# Editing an antibody Fv against the protease Prp

The surface this antibody Fv covers on Prp, a ribosomal processing cysteine protease from Bacillota, consists of one face of a helix, the loop after it and the neighbouring strands. It mixes hydrophobic side chains with charged ones. All structures and outcomes here are computed, and none is measured.

Target sequence: MTRCEFFTEGERITGFSVSGHSDYDEPGKDIVCAAVSAVVTMAEATINDVCGAKAKVRVKDGENNRITLTLPASCDEEDTVQAVLAGMLVTLCSLRDDYPDNIEVLEV

Starting design: VH: QVQLVESGGGVVQPGGSLRLSCAASGFKALDYTMHWVRQVPGKGLEWVAIIRLLFNKEYYADSVQGRFTISRDNSKKTLFLRMNSLRAEDTAVYYCAKQNVFRPTLDYWGQGTLVTVSS VL: DIQMTQSPSTLSASVGDRVTITCRASQGISSHLAWYQQKPGKAPKLLIYKASNLESGVPSRFSGSGSGTEFTLTITSLQPEDFATYYCQQDYRLTTFGQGTKVEIK

Here is the predicted structure of the unmutated complex.
């Protein structure tokens, strides 16, 4: 089960944490893992490398890996960063609708 | 707070057409998967149509497939149900309902609009 | 479509009673089940999401349990405002509702 947690303060998305097992033996697992990895990579690259938002990223390696991104209290290109995080959220929710056994999306 | 208000219900003859509207206010930016659910007076709830946020993908109950069309105007946060080839069994209160972004449950409902199909 | 079957269809109870309503899915839906309350002339109101989680503002006398194909809504001490019709809904594949359980005054 891939677990996608979104951190919010009011209407602002302040970050996310994505974790879960990499197990390609389960139906749909490989598709979900690949799709989630692409979305996370695009979001982090856009937020930090394109927008320069200086979000803190923490990576925990291994079979139960976790990637956590946390925005500072304010950042450059705030509207663009929020649009990317919103797009990430919508995309992951769409994936959950198609693969309800493999991915969950939560507000924290 | 989120408020949903249906309109456009009324009396129509069999074979006729009707367009329902659902005006939404107080939405968060990401709250867009919407449902039409109907209820024959004194009977249970029946889902009718769903429109998902991405690509406005549309889903219909078998009982209305090919006759009803769900759509929305993103700029006005308004949901529509166009009902063609209406039948007596389409007589019901029609609710619009909003799916929560994080939970695929219907956390906000309108008060409903009555559609009566009679000769 | 995933069919949802509620039992009983009608239930007579007194204030203070413990009430149990069952919902069965035609195939496994994990915990993707919600419970709604509907009073006459009103729209449905969400009570329970993901089988067992209480929606904000819902009294703690309501609880949900189950997974897979069998689910239960329990009211531990029925109050006058709890006389209503209750619906389960699967949200695993699109959506379907159970036929409803009417809780009436005995």
């Amino acid at each position: 089960m891939t677990r996608c947690e979104f951190f919010t303060e009011g209407e602002r998305i302040t970050g996310f944490s994505v974790s879960g097992h990499s197990d390609y033996d389960e139906p749909g697992k490989d598709i979900v893992c690949a799709a989630v990895s692409a979305v996370v990579t695009m979001a982090e690259a856009t937020i930090n490398d394109v927008c320069g938002a200086k979000a803190k990223v923490r990576v925990k390696d291994g079979e139960n890996n976790r990637i956590t991104l946390t925005l500072p209290a304010s950042c450059d290109e705030e509207d663009t960063v929020q649009a990317v995080l919103a797009g990430m959220l919508v995309t992951l929710c769409s994936l959950r609708d198609d693969y309800p056994d493999n991915i969950e999306v939560l507000e924290v | 707070q989120v408020q949903l208000v249906e309109s456009g219900g009324g009396v129509v003859q069999p074979g006729g057409s009707l367009r329902l509207s659902c005006a939404a206010s107080g939405f968060k930016a990401l709250d867009y998967t919407m449902h039409w659910v109907r209820q024959v007076p004194g009977k249970g709830l029946e889902w009718v149509a769903i429109i998902r946020l991405l690509f406005n993908k549309e889903y219909y109950a078998d009982s209305v497939q090919g006759r009803f069309t769900i759509s929305r105007d993103n700029s006005k946060k308004t949901l529509f149900l166009r009902m063609n080839s209406l039948r007596a069994e389409d007589t019901a209160v029609y609710y619009c309902a909003k799916q929560n972004v994080f939970r695929p449950t219907l956390d906000y409902w309108g008060q409903g609009t009555l559609v009566t199909v009679s000769s | 479509d995933i069919q949802m079957t509620q039992s009983p269809s009608t239930l007579s109870a007194s204030v203070g009673d413990r009430v149990t309503i069952t919902c069965r899915a035609s195939q496994g839906i994990s915990s993707h089940l919600a419970w709604y309350q509907q009073k006459p002339g009103k729209a449905p109101k969400l009570l329970i999401y993901k089988a067992s989680n209480l929606e904000s503002g819902v009294p703690s006398r309501f609880s949900g349990s189950g997974s897979g194909t069998e689910f239960t809504l329990t009211i531990t001490s029925l109050q006058p405002e709890d006389f209503a019709t209750y619906y389960c809904q699967q949200d695993y594949r699109l959506t379907t509702f159970g036929q409803g359980t009417k809780v009436e005054i005995k």

Binder residues carry H: for the heavy chain or L: for the light chain, and residues without a prefix belong to Prp. Numbering runs sequentially along each chain instead of following an antibody scheme.

In the starting model, CDR-H2 lies against the helix, CDR-H3 reaches both helix and strands, and CDR-L3 meets the loop at P100 and D101. Each trial is made from the best design so far and compared with it. Marginal contacts can come and go between models.

## Trial 1: H:L54F + H:F102M

H:L54 in CDR-H2 rests on V90 and S94. H:F102 in CDR-H3 sits among F6, L89, V105, L106 and E107, and its backbone hydrogen-bonds to R96. With H:L54F + H:F102M in place, predicted binding falls sharply, and both edits are dropped.

H:F54 adds T91 to its contacts and L:R93 gains a salt bridge to D101, but H:M102 no longer reaches F6. A flexible methionine may fill that space less well than a flat ring, although either edit could be responsible.

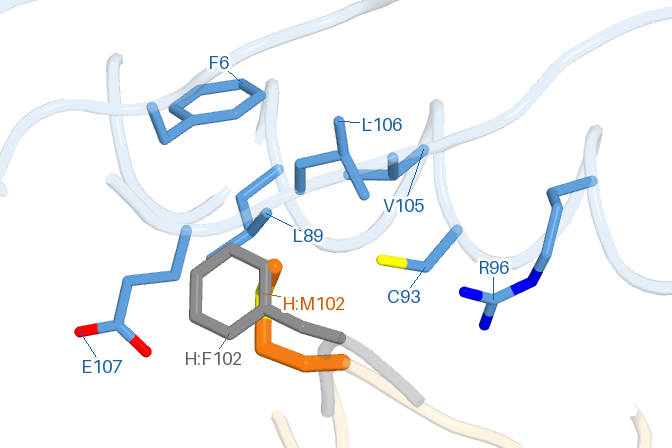
H:F102M near F6, L89 and V105, with the old side chain gray, the new one orange and target residues blue. Only one of the repeated predictions is pictured each time, with dashes for its possible hydrogen bonds; the description keeps to bonds found in a majority of the models.

## Trial 2: H:Q99E + H:V101I + L:H32Y

In CDR-H3, H:Q99 grazes R96 and D97 while H:V101 leans on L89. L:H32 in CDR-L1 just reaches P100. This variant's predicted binding outperforms the best design so far, so all three edits carry forward.

L:Y32 lies against R96 and P100 and hydrogen-bonds to the P100 backbone. H:I101 stays on L89, H:E99 has no lasting contact, and H:K28 now meets E11. The tyrosine's reach and hydroxyl offer a plausible explanation, but its contribution is not isolated.

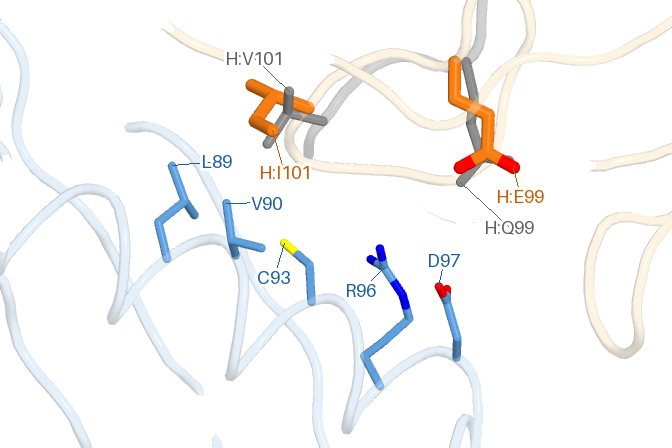
H:V101I and H:Q99E with L89, C93, R96 and D97.

## Trial 3: H:L54Y + H:P104L

H:L54 covers V90 and S94, and H:P104 in CDR-H3 only brushes R96. The computed change in binding for H:L54Y + H:P104L is an increase, and the pair is kept.

H:Y54 extends along V90, C93, S94 and D97, hydrogen-bonding to D97, while H:L104 settles against R96. H:I101 gains contact with C93 and a backbone hydrogen bond to R96, though the salt bridge from L:K50 to E104 disappears. Fuller coverage of the helix probably helps: tyrosine suits a partly polar surface, and leucine can lie along the hydrocarbon part of an arginine.

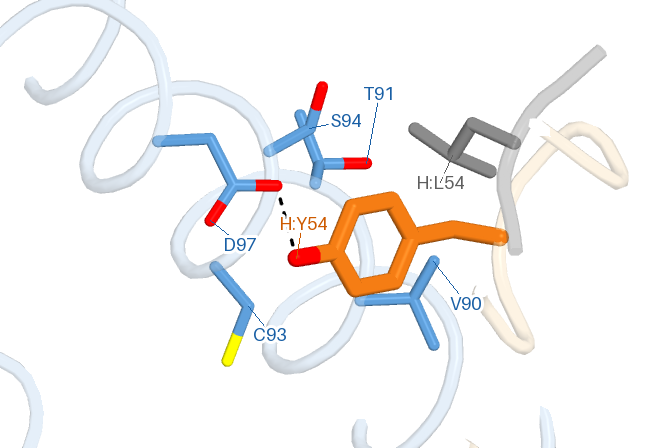
H:L54Y beside V90, C93, S94 and D97.

## Trial 4: H:F102L

This edit changes only H:F102, which touches F6, L89 and the strand from V105 to E107. The prediction classes H:F102L as strongly affinity-reducing, so phenylalanine stays.

Leucine retains only L89 and E107 and loses the backbone hydrogen bond to R96. H:Y54 and L:Y32 also lose contacts, while H:K57 picks up S94 and D98. Hydrophobicity alone seems insufficient here. The ring's size and shape probably let it span helix and strands while holding its neighbours in place.

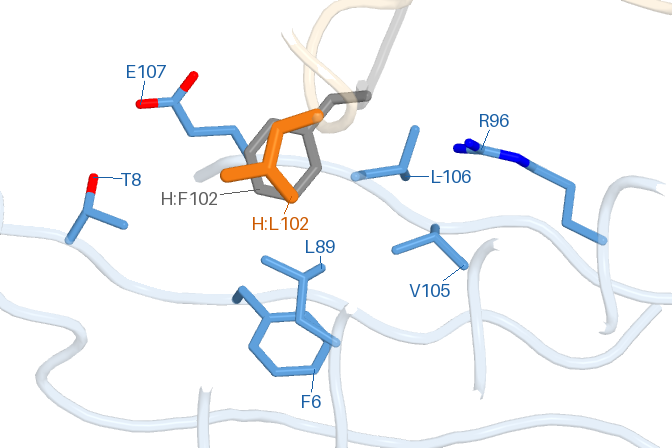
H:F102L among F6, L89, R96, V105, L106 and E107.

## Trial 5: L:D91S

L:D91 in CDR-L3 has no persistent contact with Prp. There is reason to expect that L:D91S makes binding stronger, and it joins the best design so far.

Serine makes no lasting contact either, so the contacts do not explain the gain. Removing a negative charge from a binder facing several acidic residues is one possibility.

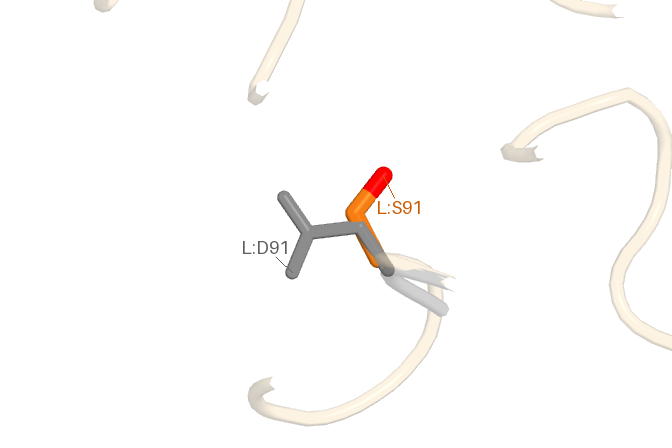
L:D91S, with no target residue close enough to draw.

## Trial 6: H:L53Q

H:L53 in CDR-H2 touches V90 in the starting model but has no stable contact at this stage. Given H:L53Q, modelled binding stays about level, and leucine is retained.

Glutamine does rest against V90. A polar side chain on a hydrophobic valine may simply offer little net benefit.

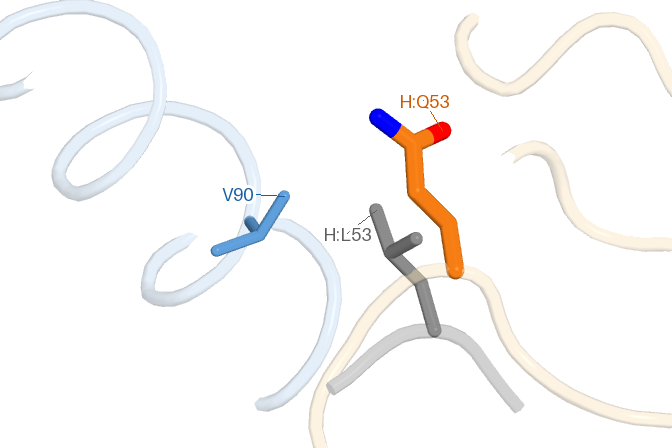
H:L53Q next to V90.

## Trial 7: H:I101V + H:F102I

H:I101 touches C93, H:F102 spans F6, L89 and V105 to E107, and both backbones hydrogen-bond to R96. With H:I101V + H:F102I in place, predicted binding falls steeply, and neither edit is kept.

The hydrogen bonds survive, but H:V101 loses C93, H:I102 loses F6, and H:F55 leaves S94. Isoleucine misses F6 just as methionine and leucine do, which suggests that losing the ring accounts for part of the drop.

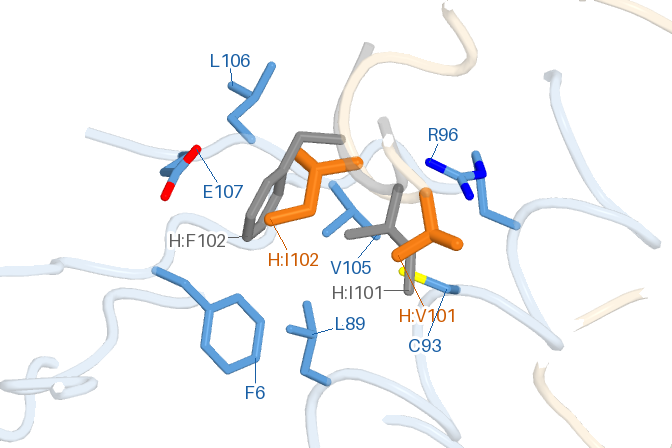
H:F102I and H:I101V with F6, L89, C93 and R96.

## Trial 8: L:Y32D + L:K50R + L:Y92E

L:Y32 contacts P100 and hydrogen-bonds to its backbone, while L:K50 in CDR-L2 skims L106. L:Y92 in CDR-L3 covers P100 and D101 and hydrogen-bonds to D101. This variant's predicted binding underperforms the best design so far, which is left unchanged.

L:R50 forms a salt bridge with E104, but L:D32 loses touch with Prp and L:E92 puts a negative charge beside D101. Lost packing and charge repulsion probably outweigh the new ion pair.

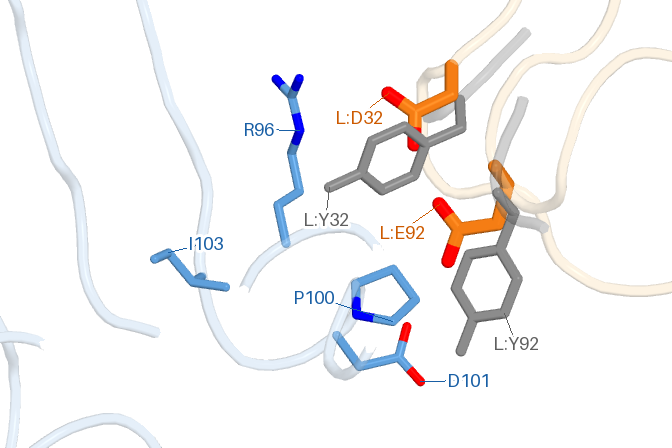
L:Y92E and L:Y32D with R96, P100, D101 and I103.

## Trial 9: H:L30G + H:L53H + L:Y32G

Neither H:L30 in CDR-H1 nor H:L53 holds a steady contact, whereas L:Y32 has its packing and hydrogen bond at P100. The computed change in binding is a decrease, and the edits are discarded.

Neither glycine engages Prp, and H:H53 only grazes V90. Losing the tyrosine's hold on P100 is the most visible likely cost, though glycines may also loosen their loops.

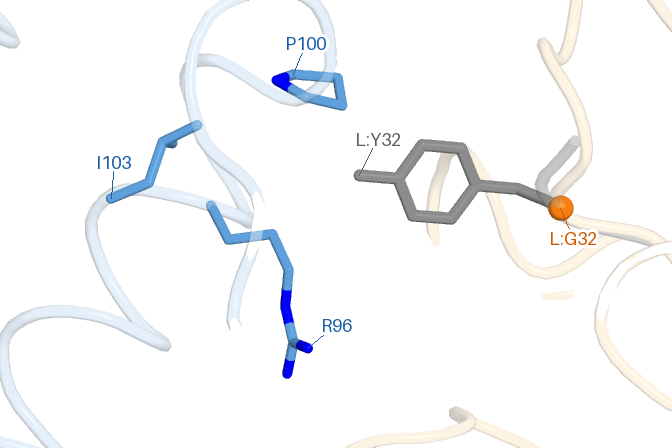
L:Y32G near R96, P100 and I103.

## Trial 10: H:L30I + H:R52E + H:L104I

H:L30 has no regular partner, H:R52 in CDR-H2 lies against D97 in a salt bridge, and H:L104 rests on R96. The combination is predicted to be affinity-reducing and is set aside.

H:I30 remains unengaged and H:I104 keeps R96, but H:E52 brings one carboxylate close to another at D97. Turning attraction into repulsion is the likeliest cause, although it is not tested alone.

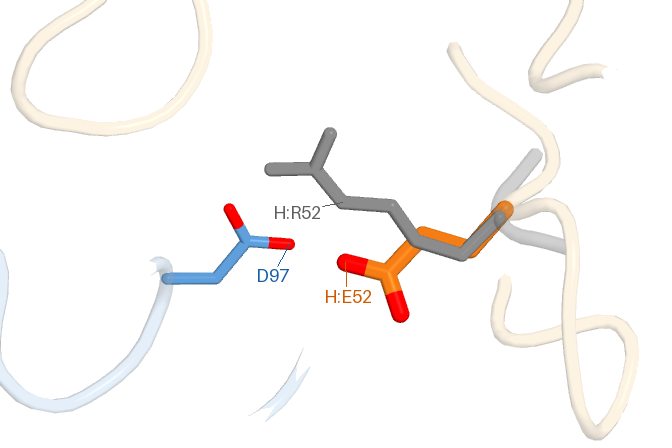
H:R52E beside D97.

## Trial 11: H:L30M + H:Y54N + H:I101K

In the current model, H:L30 lacks a firm contact, H:Y54 lies on V90, and H:I101 touches C93 while its backbone bonds to R96. There is reason to expect that these edits make binding weaker, so none carries forward.

H:M30 finds no partner, and H:N54 trades V90 for contact and a hydrogen bond with S94, which H:F55 leaves. H:K101 keeps the backbone bond but shifts from C93 to L89, and L:R93 gains P100. A smaller polar residue and a charged one probably suit this hydrophobic stretch of helix less well.

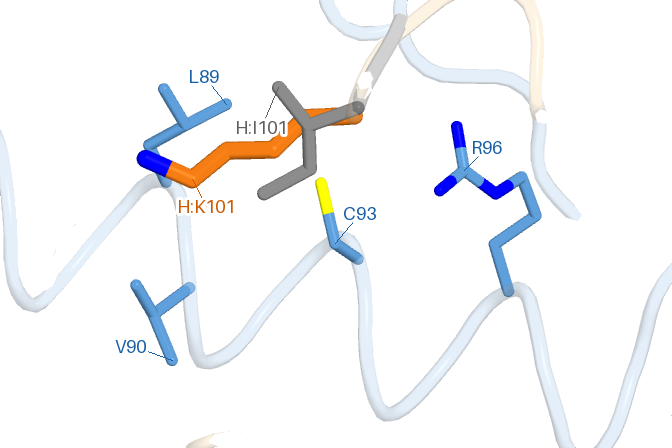
H:I101K with L89, V90, C93 and R96.

## Trial 12: L:S31N

L:S31 in CDR-L1 makes no sustained contact with Prp. Given L:S31N, predicted binding stays roughly level, and serine remains.

Asparagine also stays clear of the target, consistent with a mild polar swap outside the contact surface.

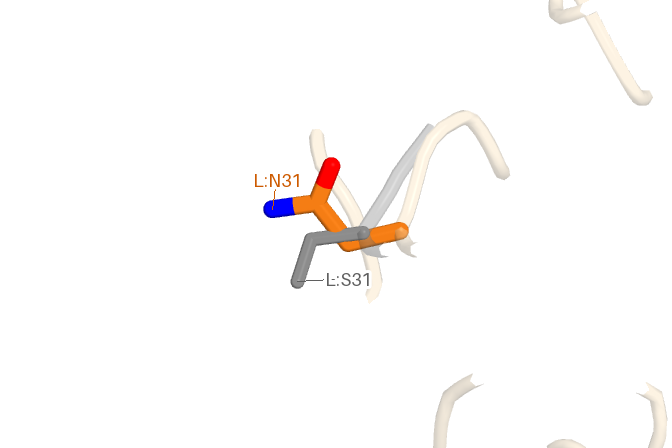
L:S31N, with no target residue near enough to be shown.

## Trial 13: H:L30Y + H:R52K + H:R103T

H:L30 and the CDR-H3 residue H:R103 have no stable contacts, while H:R52 lies against D97 and pairs with its charge. With these three edits in place, predicted binding rises, giving a new best design so far.

H:Y30 reaches I13, A86 and L89, H:K52 preserves the salt bridge, and H:T103 stays unengaged. H:K28 gains a salt bridge to E107, while H:F55 loses S94. The tyrosine plausibly helps by covering a hydrophobic patch that glycine, isoleucine and methionine miss, but the other edits may share the credit.

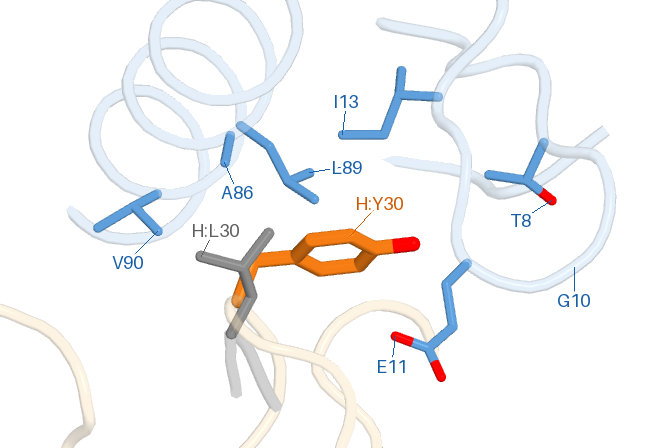
H:L30Y near I13, A86 and L89.

## Trial 14: H:Y54W

H:Y54 now lies along V90, C93 and S94 and hydrogen-bonds to D97. The H:Y54W variant's predicted binding roughly parallels the best design so far, so tyrosine stays.

Tryptophan keeps these interactions and also presses against D97. Both residues combine an aromatic face with a hydrogen-bond donor, which may be why they are about interchangeable here.

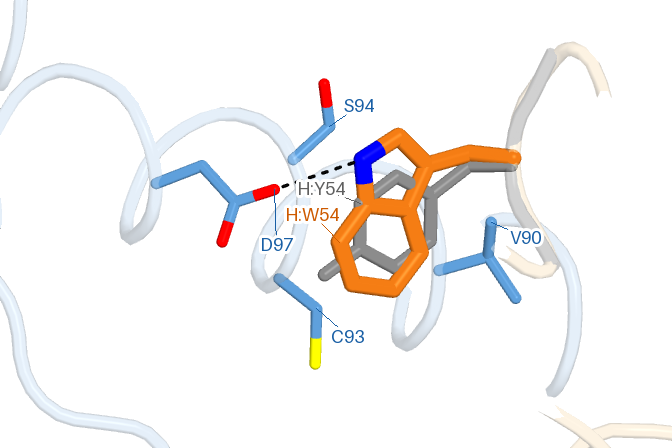
H:Y54W alongside V90, C93, S94 and D97.

## Trial 15: H:Y30S + H:F102M + L:Y92V

H:Y30 covers I13, A86 and L89, H:F102 sits among F6, L89 and V105 to E107, and L:Y92 holds P100 and D101. The computed change in binding is a large decrease, and the edits are dropped.

The variant cannot be placed reliably on Prp, so its contacts are unknown. Removing aromatic rings from three parts of the interface may leave too little to define a binding orientation.

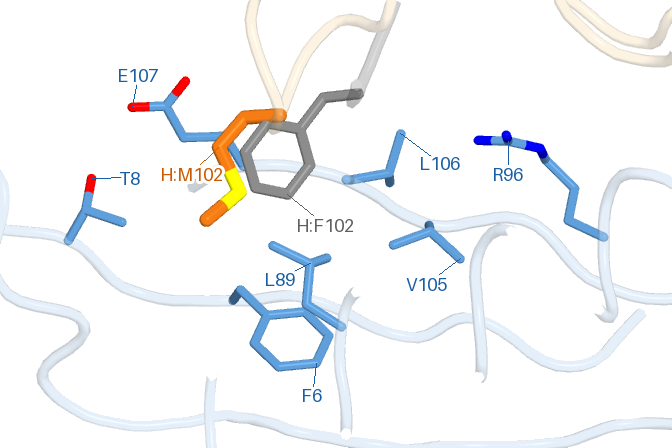
H:F102M with F6, L89, V105, L106 and E107.

## Trial 16: H:L104F + L:Y32F + L:Y92M

H:L104 rests on R96, and L:Y32 lightly brushes R96, P100 and I103. L:Y92 covers P100 and D101 and hydrogen-bonds to the latter. The prediction classes this combination as strongly affinity-reducing, and it is not adopted.

The modelled complex is too uncertain to read contacts from. The light chain loses two hydroxyl groups, and phenylalanine might crowd R96, but these explanations remain guesses.

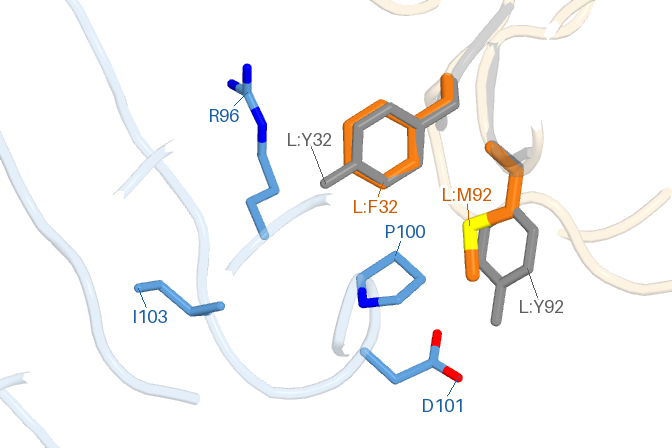
L:Y92M and L:Y32F laid onto the earlier design's pose, with R96, P100, D101 and I103.

## The resulting design

The overall best comes from trial 13 and carries H:L30Y + H:R52K + H:L54Y + H:Q99E + H:V101I + H:R103T + H:P104L + L:H32Y + L:D91S. Its predicted binding is far better than that of the start, and its interface is modelled with confidence.

Final design: VH: QVQLVESGGGVVQPGGSLRLSCAASGFKAYDYTMHWVRQVPGKGLEWVAIIKLYFNKEYYADSVQGRFTISRDNSKKTLFLRMNSLRAEDTAVYYCAKENIFTLTLDYWGQGTLVTVSS VL: DIQMTQSPSTLSASVGDRVTITCRASQGISSYLAWYQQKPGKAPKLLIYKASNLESGVPSRFSGSGSGTEFTLTITSLQPEDFATYYCQQSYRLTTFGQGTKVEIK

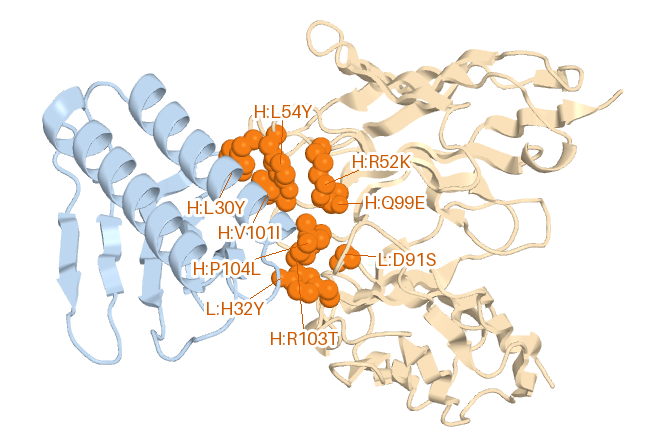
The whole final complex, with Prp pale blue, the binder pale orange and side chains that differ from the start as orange spheres.

## What Prp wants from a binder

The predictions most clearly favor phenylalanine at H:102, reaching F6, L89 and V105 to E107 with its backbone bonded to R96. Every variant that replaces it fares far worse, including the one with leucine as its only edit.

Along the helix, they favor an aromatic hydrogen-bond donor at H:54, either tyrosine or tryptophan, and a positive charge at H:52 opposite D97. The preferred designs also place tyrosine at H:30 over I13, A86 and L89, isoleucine at H:101 against L89 and C93, and leucine at H:104 against R96, with H:K28 pairing with E107. At the P100 and D101 loop, they favor tyrosines at L:92 and L:32, though the latter's contacts are faint in the final design. Most of these preferences come from combined edits and are correspondingly less certain.

Serine is favored over aspartate at L:91 even without a direct contact, while H:53 and L:31 tolerate the single polar swaps tried. The predictions argue against acidic side chains facing D97 or D101, small polar or charged replacements on the hydrophobic part of the helix, and stripping away the aromatic rings that cover this surface.